Nanobody design against a bacterial CXXX repeat peptide modification system protein

Target sequence: MHSEKVGMVTQEEKNRVMSLHERILGLEELLVSYGRQANIQEEKDELYERLVTDIGATKLKLQNWWDDMYCKYHWKSLEGCNWHIDFQTNEIFLDKNTP

Starting nanobody: QVQLQESGGGLVQAGGSLRLSCAASGSDGYFFGMGWYRQAPGKEREFVAGIILGVITNYADSVKGRFTISRDNAKNTVYLQMNSLKPEDTAVYYCAVENLLSPPAGGDYEDGYNYWGQGTQVTVSS

Here is the predicted structure of the unmutated complex.
């Protein structure tokens, strides 16, 4: 495992991506609760479709956050590597994927 | 760094069952999606089953009704229960995950899975 710090974001920027992640988790909880109550497997209905759509939209916003931060900060990137964020320190790391 | 450990493969007679497991470790614990792909000799890797947020499941037509994907969020582990196995199911099965908080560095974010296991062999004898 090799992680290299490549940058930081502001507290407000971190709060934004954390909020998007928390929204995805909240939508997951709603889907679980809805499936427990409703007969979702027999047919789709308007509420189920709206929840799935909201999940997709929130995922896109989260992906756009990464794009926006990269465009702003230009931190190091390498093919075959992933970034991650430390929510306690607001630091961005480059993780090298071990084969 | 995410690491995926697959297990549960093996040799089984047609009509039998196997349960594959894939444990993910080394991350902050948030996987948007987890799934299974397979690759038979001389064929392209193909999608088998996926689960998004532990709730939304999707299956290839060839396995619907026979395979069940499930996820244990507490263990970051995805399972594939394979019933009524056929010789055509013989393949190497690969676990894959998507972590939205650990995207590919500088790459295109549009495709889902960004971490892959090394695979486990499933062989179904006639």
């Amino acid at each position: 495992m090799h992680s290299e710090k490549v940058g930081m974001v502001t507290q407000e920027e971190k709060n934004r991506v954390m909020s998007l992640h928390e929204r995805i988790l909240g939508l997951e909880e709603l889907l679980v609760s809805y499936g427990r109550q409703a007969n979702i497997q027999e047919e789709k209905d308007e509420l189920y479709e709206r929840l799935v759509t909201d999940i997709g939209a929130t995922k896109l916003k989260l992906q756009n956050w990464w794009d926006d931060m990269y465009c702003k900060y230009h931190w190091k990137s390498l093919e075959g590597c992933n970034w991650h964020i430390d929510f306690q320190t607001n630091e961005i790391f480059l993780d090298k994927n071990t084969p | 760094q995410v690491q995926l450990q697959e297990s549960g493969g093996g040799l089984v007679q047609a009509g039998g069952s196997l349960r594959l497991s894939c444990a993910a470790s080394g991350s902050d614990g948030y996987f948007f999606g987890m799934g299974w792909y397979r690759q038979a000799p001389g064929k392209e890797r193909e999608f088998v089953a996926g689960i998004i947020l532990g709730v939304i499941t999707n299956y290839a037509d060839s396995v619907k009704g026979r395979f069940t994907i499930s996820r244990d969020n507490a263990k970051n582990t995805v399972y594939l229960q394979m019933n009524s196995l056929k010789p055509e199911d013989t393949a190497v099965y690969y676990c894959a995950v998507e972590n939205l908080l650990s995207p590919p560095a500088g790459g295109d974010y549009e495709d889902g899975y960004n971490y892959w296991g090394q695979g486990t062999q499933v062989t179904v004898s006639s």

The site on this CXXX repeat peptide modification system protein has two parts. A helical face, including His21, Ile24, Glu28, Leu31, Ile55, Lys59 and Trp66, meets all three of the nanobody's CDR loops. Beside it, a strand running from Asn82 to Ile85 lies against CDR3.

All structures and effects here come from computation, and none has been verified by measurement. Residues are numbered sequentially along each chain, not by an antibody scheme. Each variant mutates the current lead, initially the starting nanobody, and is compared with it.

F32Q+L100G changes two loops. In CDR1, Phe32 rests on target Ile24, Ile55 and Lys59; in CDR3, Leu100 touches target Lys59 and Leu62 and makes a backbone hydrogen bond to Trp66. Computed binding goes down. The nanobody docks differently, with Gln32 hydrogen bonding to target Glu22 and Gly100 making little contact. Removing two hydrophobic side chains probably undermines the original placement, though their effects cannot be separated.

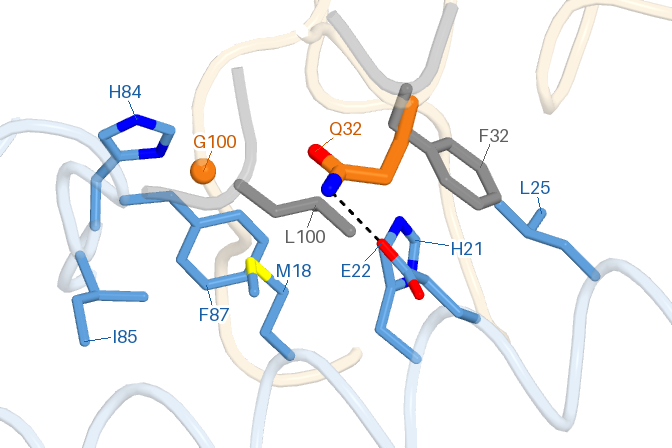
F32Q+L100G near target His21, Glu22 and Phe87, with the old binder laid onto the new pose, old side chains gray, new ones orange and target residues blue. Dashes in these pictures mark polar contacts in a single prediction; some don't hold up in repeat predictions, and the text doesn't count them.

Y30F+V55L alters Tyr30 in CDR1, which lies on target His21 and Leu25, and Val55 in CDR2, which touches target Leu31. The prediction is essentially unchanged, and the lead stays. Phe30 keeps the same partners, while Leu55 also reaches target Val32. Both mutations preserve nonpolar packing, which may explain the tolerance.

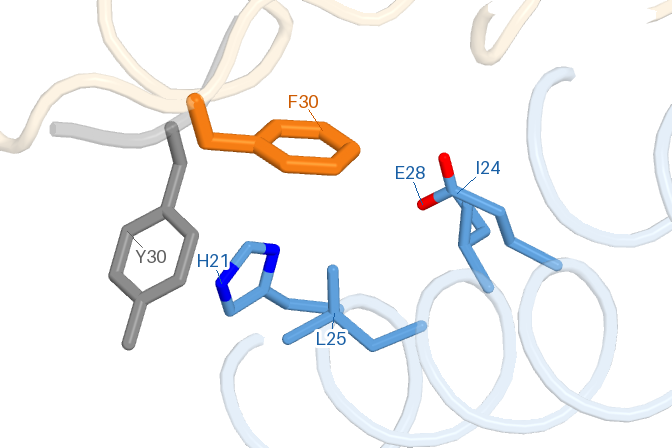
Y30F with target His21, Ile24, Leu25 and Glu28.

Y115H replaces a CDR3 tyrosine that hydrogen bonds to target Asn82 and packs against Asn82 and Asn97. The variant comes out ahead in the prediction and becomes the current lead. His115 itself keeps only the Asn82 packing. Elsewhere, binder Asp111 gains a hydrogen bond to target Gln63 and the backbone of binder Tyr109 gains one to target Asp67, although binder Asp108 nears that same negative charge. The smaller ring may let CDR3 settle better.

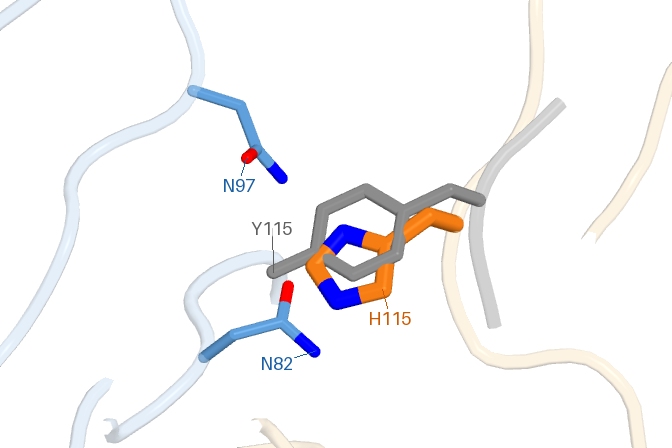
Y115H with target Asn82 and Asn97.

L53H puts a polar ring in place of a CDR2 leucine that contacts target Glu28 and Ile55. Computed binding holds about level, so the mutation is not kept. His53 hydrogen bonds to Glu28 and adds target Leu31, while binder Val55 loses touch with target Val32. The gains and losses may cancel.

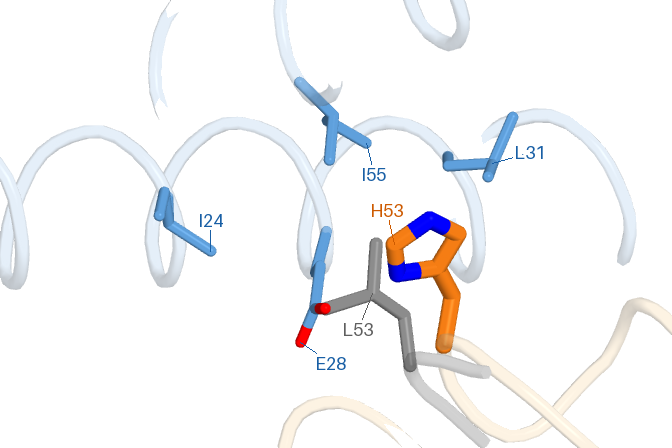
L53H with target Glu28, Leu31 and Ile55.

Y109F removes the hydroxyl from a CDR3 tyrosine that lies against target Gln63 and Trp66 and bonds through its backbone to Asp67. By the model, this variant is far less likely to bind. It cannot be placed reliably on the target. The earlier contacts do not explain so large an effect, since phenylalanine retains both ring and backbone.

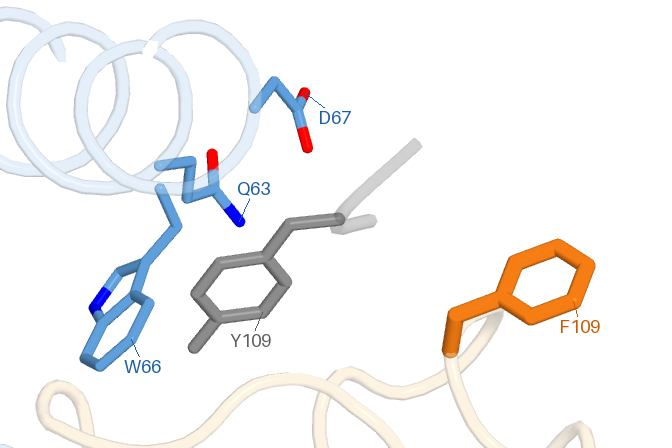
Y109F laid onto the earlier design's pose, beside target Gln63, Trp66 and Asp67.

A105P changes a CDR3 alanine that nestles against target Ser77, Asn82 and Trp83 and shares a backbone hydrogen bond with Cys81. The mutation is predicted to destabilize the complex. Pro105 keeps the packing but loses that bond, plausibly because proline has no amide hydrogen to donate. Binder Pro103 also loses its backbone bond to Asn82.

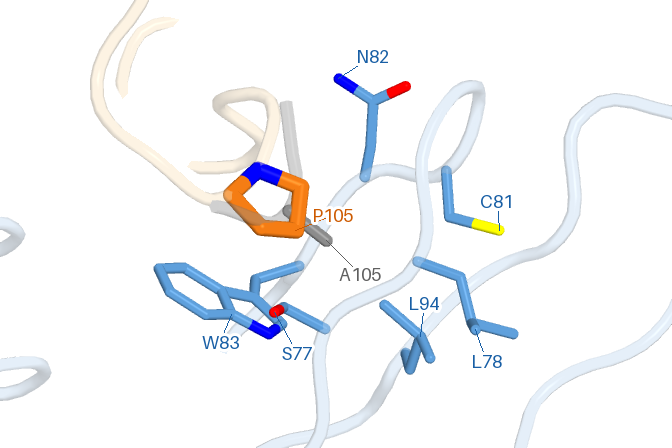
A105P with target Ser77, Cys81, Asn82 and Trp83.

F32N puts a small amide where the phenyl ring meets target Ile24, Ile55 and Lys59. It comes out behind in the prediction. Asn32 only grazes Lys59, and binder Tyr109 loses contact with target Trp66 and Asp67. Asparagine is probably too short and polar to cover the two isoleucines.

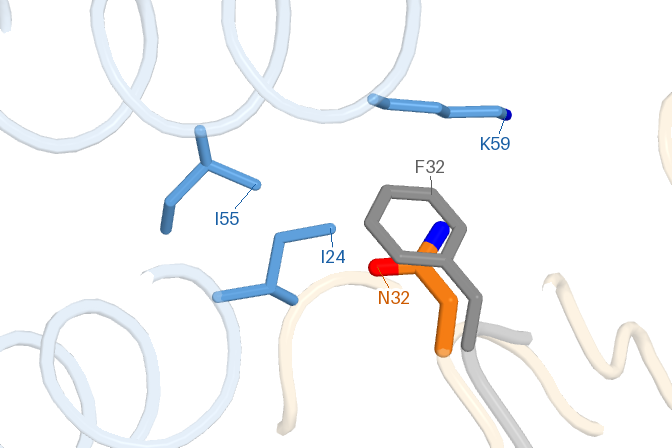
F32N with target Ile24, Ile55 and Lys59.

F32W+E98Q enlarges the same ring and neutralizes Glu98 in CDR3, which forms a salt bridge with target Lys59. The pair is predicted to diminish binding. Trp32 keeps target Ile55 and Lys59 but misses Ile24, and Gln98 scarcely reaches the lysine. Either the altered ring fit or the lost charge pair could be responsible.

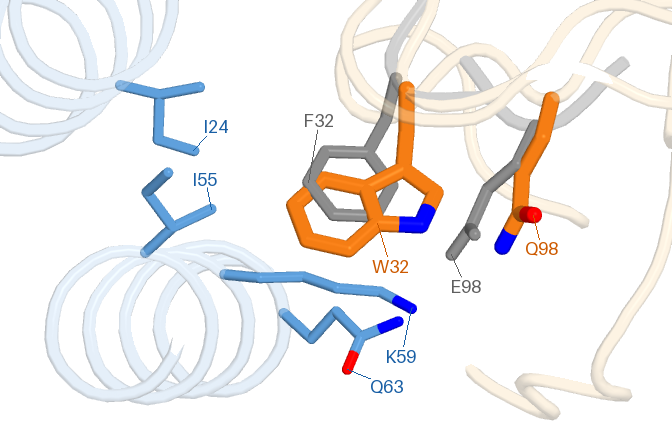
F32W+E98Q with target Ile24, Ile55, Lys59 and Gln63.

L53V shortens the CDR2 leucine lying on target Glu28 and Ile55. Computed binding goes up, and this becomes the current lead, carrying Y115H with it. Val53 keeps both partners and adds target Leu31. Histidine also reached Leu31 without benefit, so valine's compact, branched shape may matter more than the extra contact.

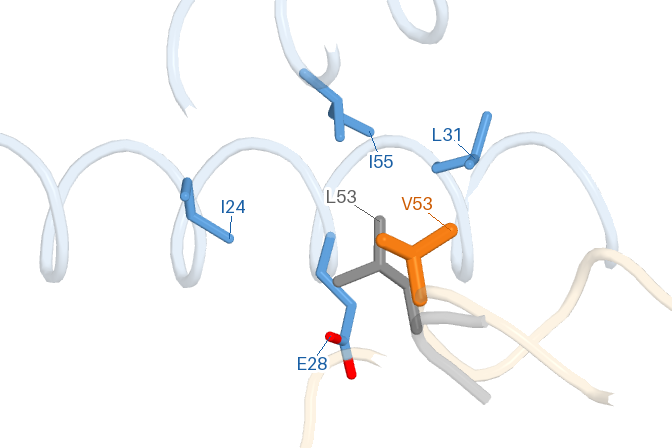
L53V with target Ile24, Glu28, Leu31 and Ile55.

V53L+Y109R restores leucine beside target Glu28, Leu31 and Ile55, and swaps arginine for the tyrosine on target Gln63 and Trp66. Computed binding drops sharply. No dependable pose emerges. Since the previous lead accommodated Leu53, Y109R is the likely cause, making this another substitute that cannot stand in for tyrosine.

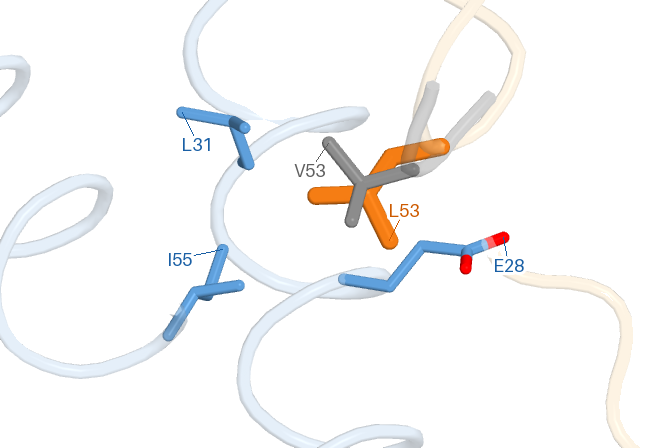
V53L laid onto the earlier design's pose, beside target Glu28, Leu31 and Ile55.

L100M+S102N changes two CDR3 residues. Leu100 now touches target Ile24, Lys59 and Leu62, while Ser102 hydrogen bonds through its backbone to target Asn82 and through its side chain to the backbone of Trp83. The model makes this variant less likely to bind. Both new residues keep those contacts, and Asn102 adds a bond to target Asp95. However, binder Asp108 and Asn114 lose backbone bonds to target Asp67 and Asn82, respectively, suggesting a disturbed loop that cannot be pinned on either mutation.

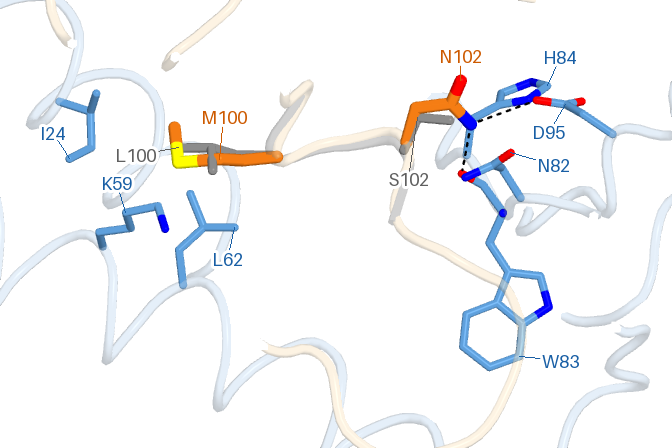
L100M+S102N with target Ile24, Lys59, Leu62, Asn82, Trp83 and Asp95.

S27F enlarges a CDR1 serine that only brushes target His84. Computed binding hardly moves, and the lead is retained. Phe27 packs against the histidine, while binder Asp108 loses its backbone bond to target Asp67. The added contact may be too peripheral to matter.

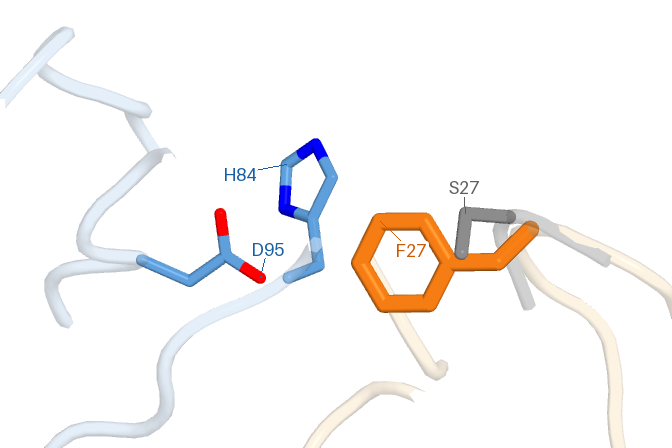
S27F with target His84 and Asp95.

S102T adds a methyl group to the serine bonded to target Asn82 and Trp83. It comes out about even in the prediction and is not adopted. Thr102 keeps the Asn82 bond, loses the Trp83 bond and packs against target His84. The new packing may offset the missing bond.

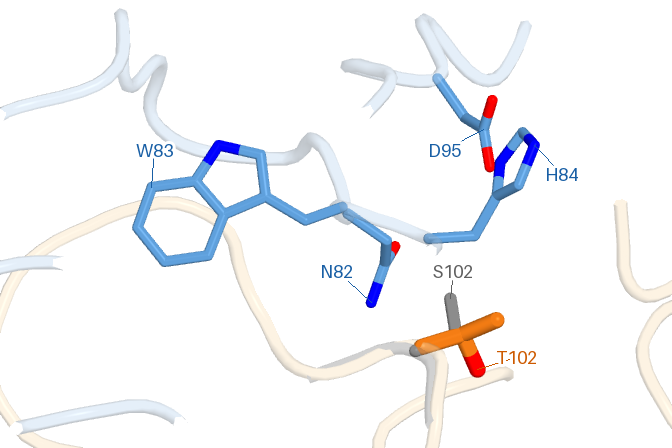
S102T with target Asn82, Trp83 and His84.

G54R+I56F changes two CDR2 residues that make little contact: Gly54 near target Glu28, and Ile56 near target Leu31, Tyr48 and Val52. Together they are predicted to boost binding, and both join the current lead. Arg54 forms salt bridges with target Glu28 and Glu29 and leans on Val32. Phe56 packs against Leu31, Tyr48 and Val52, while binder Val53 lets go of target Ile55. Charge pairing and fuller hydrophobic coverage are both plausible reasons, but neither mutation is tested alone.

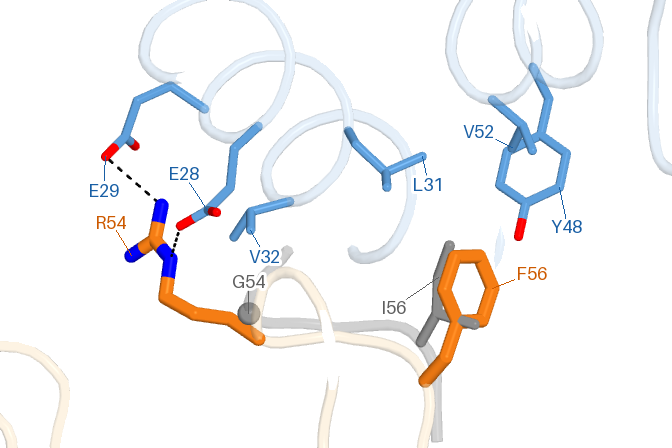
G54R+I56F with target Glu28, Glu29, Leu31, Val32, Tyr48 and Val52.

S102F puts an aromatic ring in place of the serine that bonds to target Asn82 and Trp83. It is predicted to destabilize the complex severely. Like threonine, Phe102 trades the Trp83 bond for packing on target His84, so that trade alone is an unlikely explanation. Bulk probably displaces its neighbors: binder Leu100 loses target Ile24, and binder Leu101 loses target Ile85.

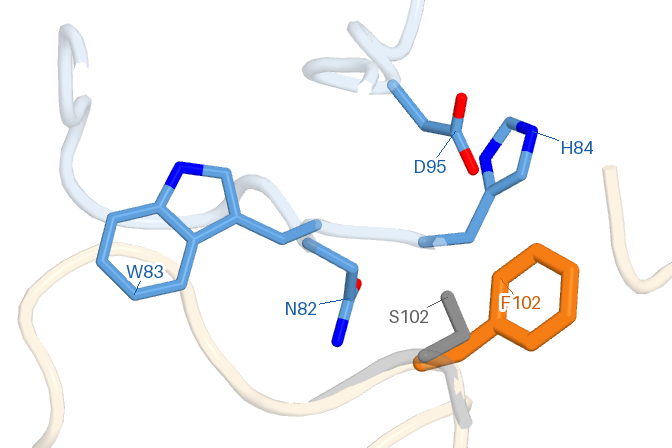
S102F with target Asn82, Trp83, His84 and Asp95.

S102P+G107N replaces the same strand-binding serine, along with a CDR3 glycine in faint contact with target Asp67 and Tyr70. The variant falls far behind in the prediction. The model finds no trustworthy placement for it. Proline removes both the hydroxyl and the amide hydrogen, and losing glycine may restrict the loop, so either could contribute.

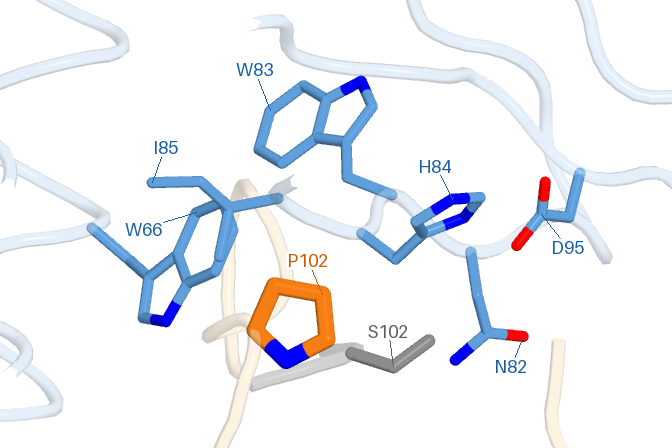
S102P laid onto the earlier design's pose, beside target Asn82, Trp83 and His84.

V55A trims the CDR2 valine that covers target Leu31 and Val32. Computed binding goes down. Ala55 reaches only Leu31, and a new backbone bond from binder Arg54 to target Glu28 evidently does not compensate. Given that leucine was tolerated in an earlier pair, this spot seems to need more nonpolar surface than alanine offers.

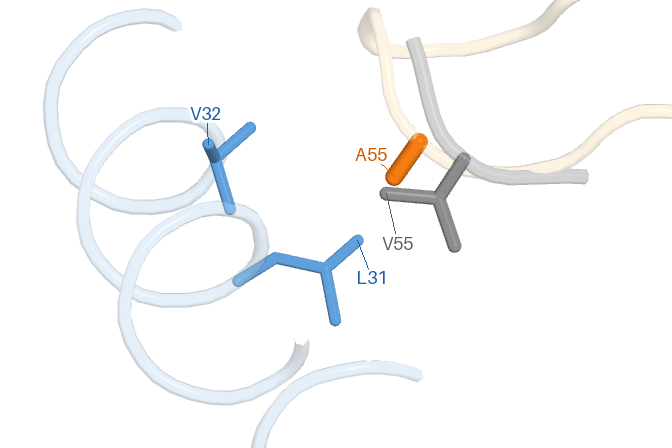
V55A with target Leu31 and Val32.

L100I+G106R alters Leu100, now touching target His21, Ile24, Lys59, Leu62 and Trp66, and Gly106, which skims target Tyr70, Ser77 and Trp83. The pair is predicted to diminish binding greatly. The pose shifts, leaving Ile100 with only His21 and Ile24. Arg106 forms a salt bridge with target Asp67, but binder Asp28 and Tyr30 both come away from His21. Changed branching, added bulk or both may unseat the loop.

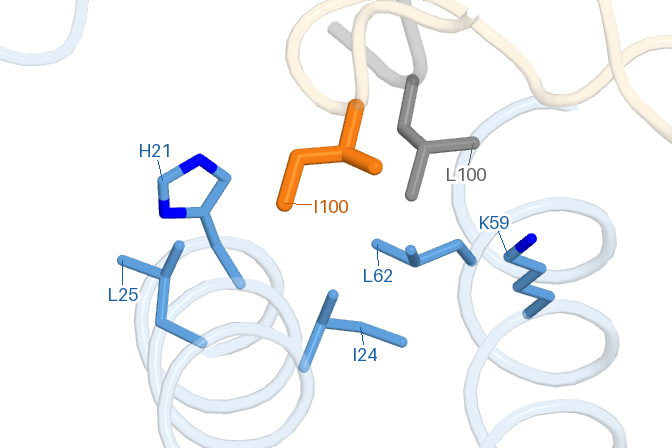
L100I with target His21, Ile24, Lys59 and Leu62.

F32N, now on the lead with the remodeled CDR2, again replaces the ring on target Ile24, Ile55 and Lys59. This time the model makes binding much less likely. Asn32 has only glancing contacts, binder Tyr30 loses target Ile24, and binder Arg54 stops packing on target Glu28. The phenyl ring appears to support its neighbors as well as covering the hydrophobic patch.

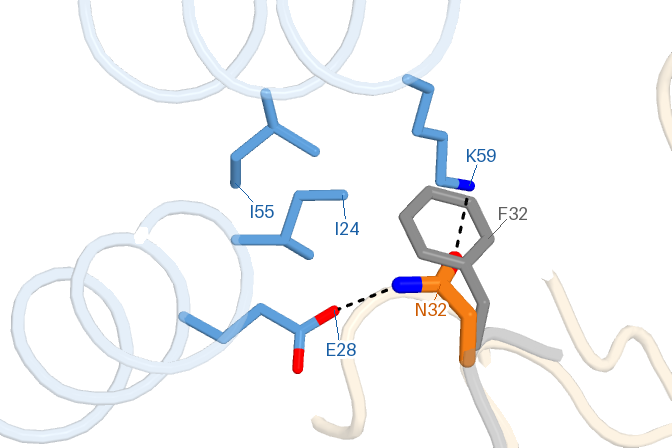
F32N with target Ile24, Glu28, Ile55 and Lys59.

The best design overall carries L53V+G54R+I56F+Y115H. It comes out far ahead of the start in the prediction, with a confidently modelled interface.

Final nanobody: QVQLQESGGGLVQAGGSLRLSCAASGSDGYFFGMGWYRQAPGKEREFVAGIIVRVFTNYADSVKGRFTISRDNAKNTVYLQMNSLKPEDTAVYYCAVENLLSPPAGGDYEDGYNHWGQGTQVTVSS

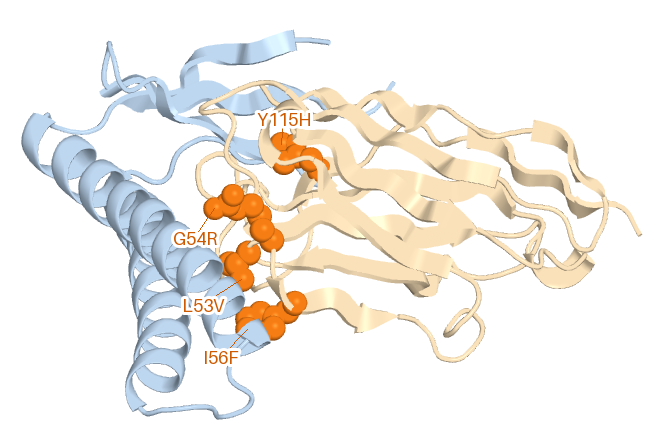
The final complex, with the target pale blue, the binder pale orange and side chains that differ from the start as orange spheres.

On this target's helical face, the predictions favor hydrophobic coverage bordered by complementary charges. Binder Phe32 covers target Ile24 and Ile55, binder Leu100 reaches target Leu62, and binder Glu98 pairs with target Lys59. In CDR2 they favor a compact valine at 53, a nonpolar side chain larger than alanine at 55, and the combination of Arg54, facing target Glu28 and Glu29, with Phe56, on target Leu31, Tyr48 and Val52.

Along the target's strand, they favor a CDR3 that keeps its backbone hydrogen bonds, with serine or threonine at 102, alanine at 105 and histidine at 115. Binder position 109 should stay tyrosine, against target Gln63 and Trp66. The changes to avoid, by the model, are small polar residues at binder position 32, bulk at 102 and proline at 105. Replacing Leu100 or the CDR3 glycines also looks risky, though that evidence comes only from paired mutations.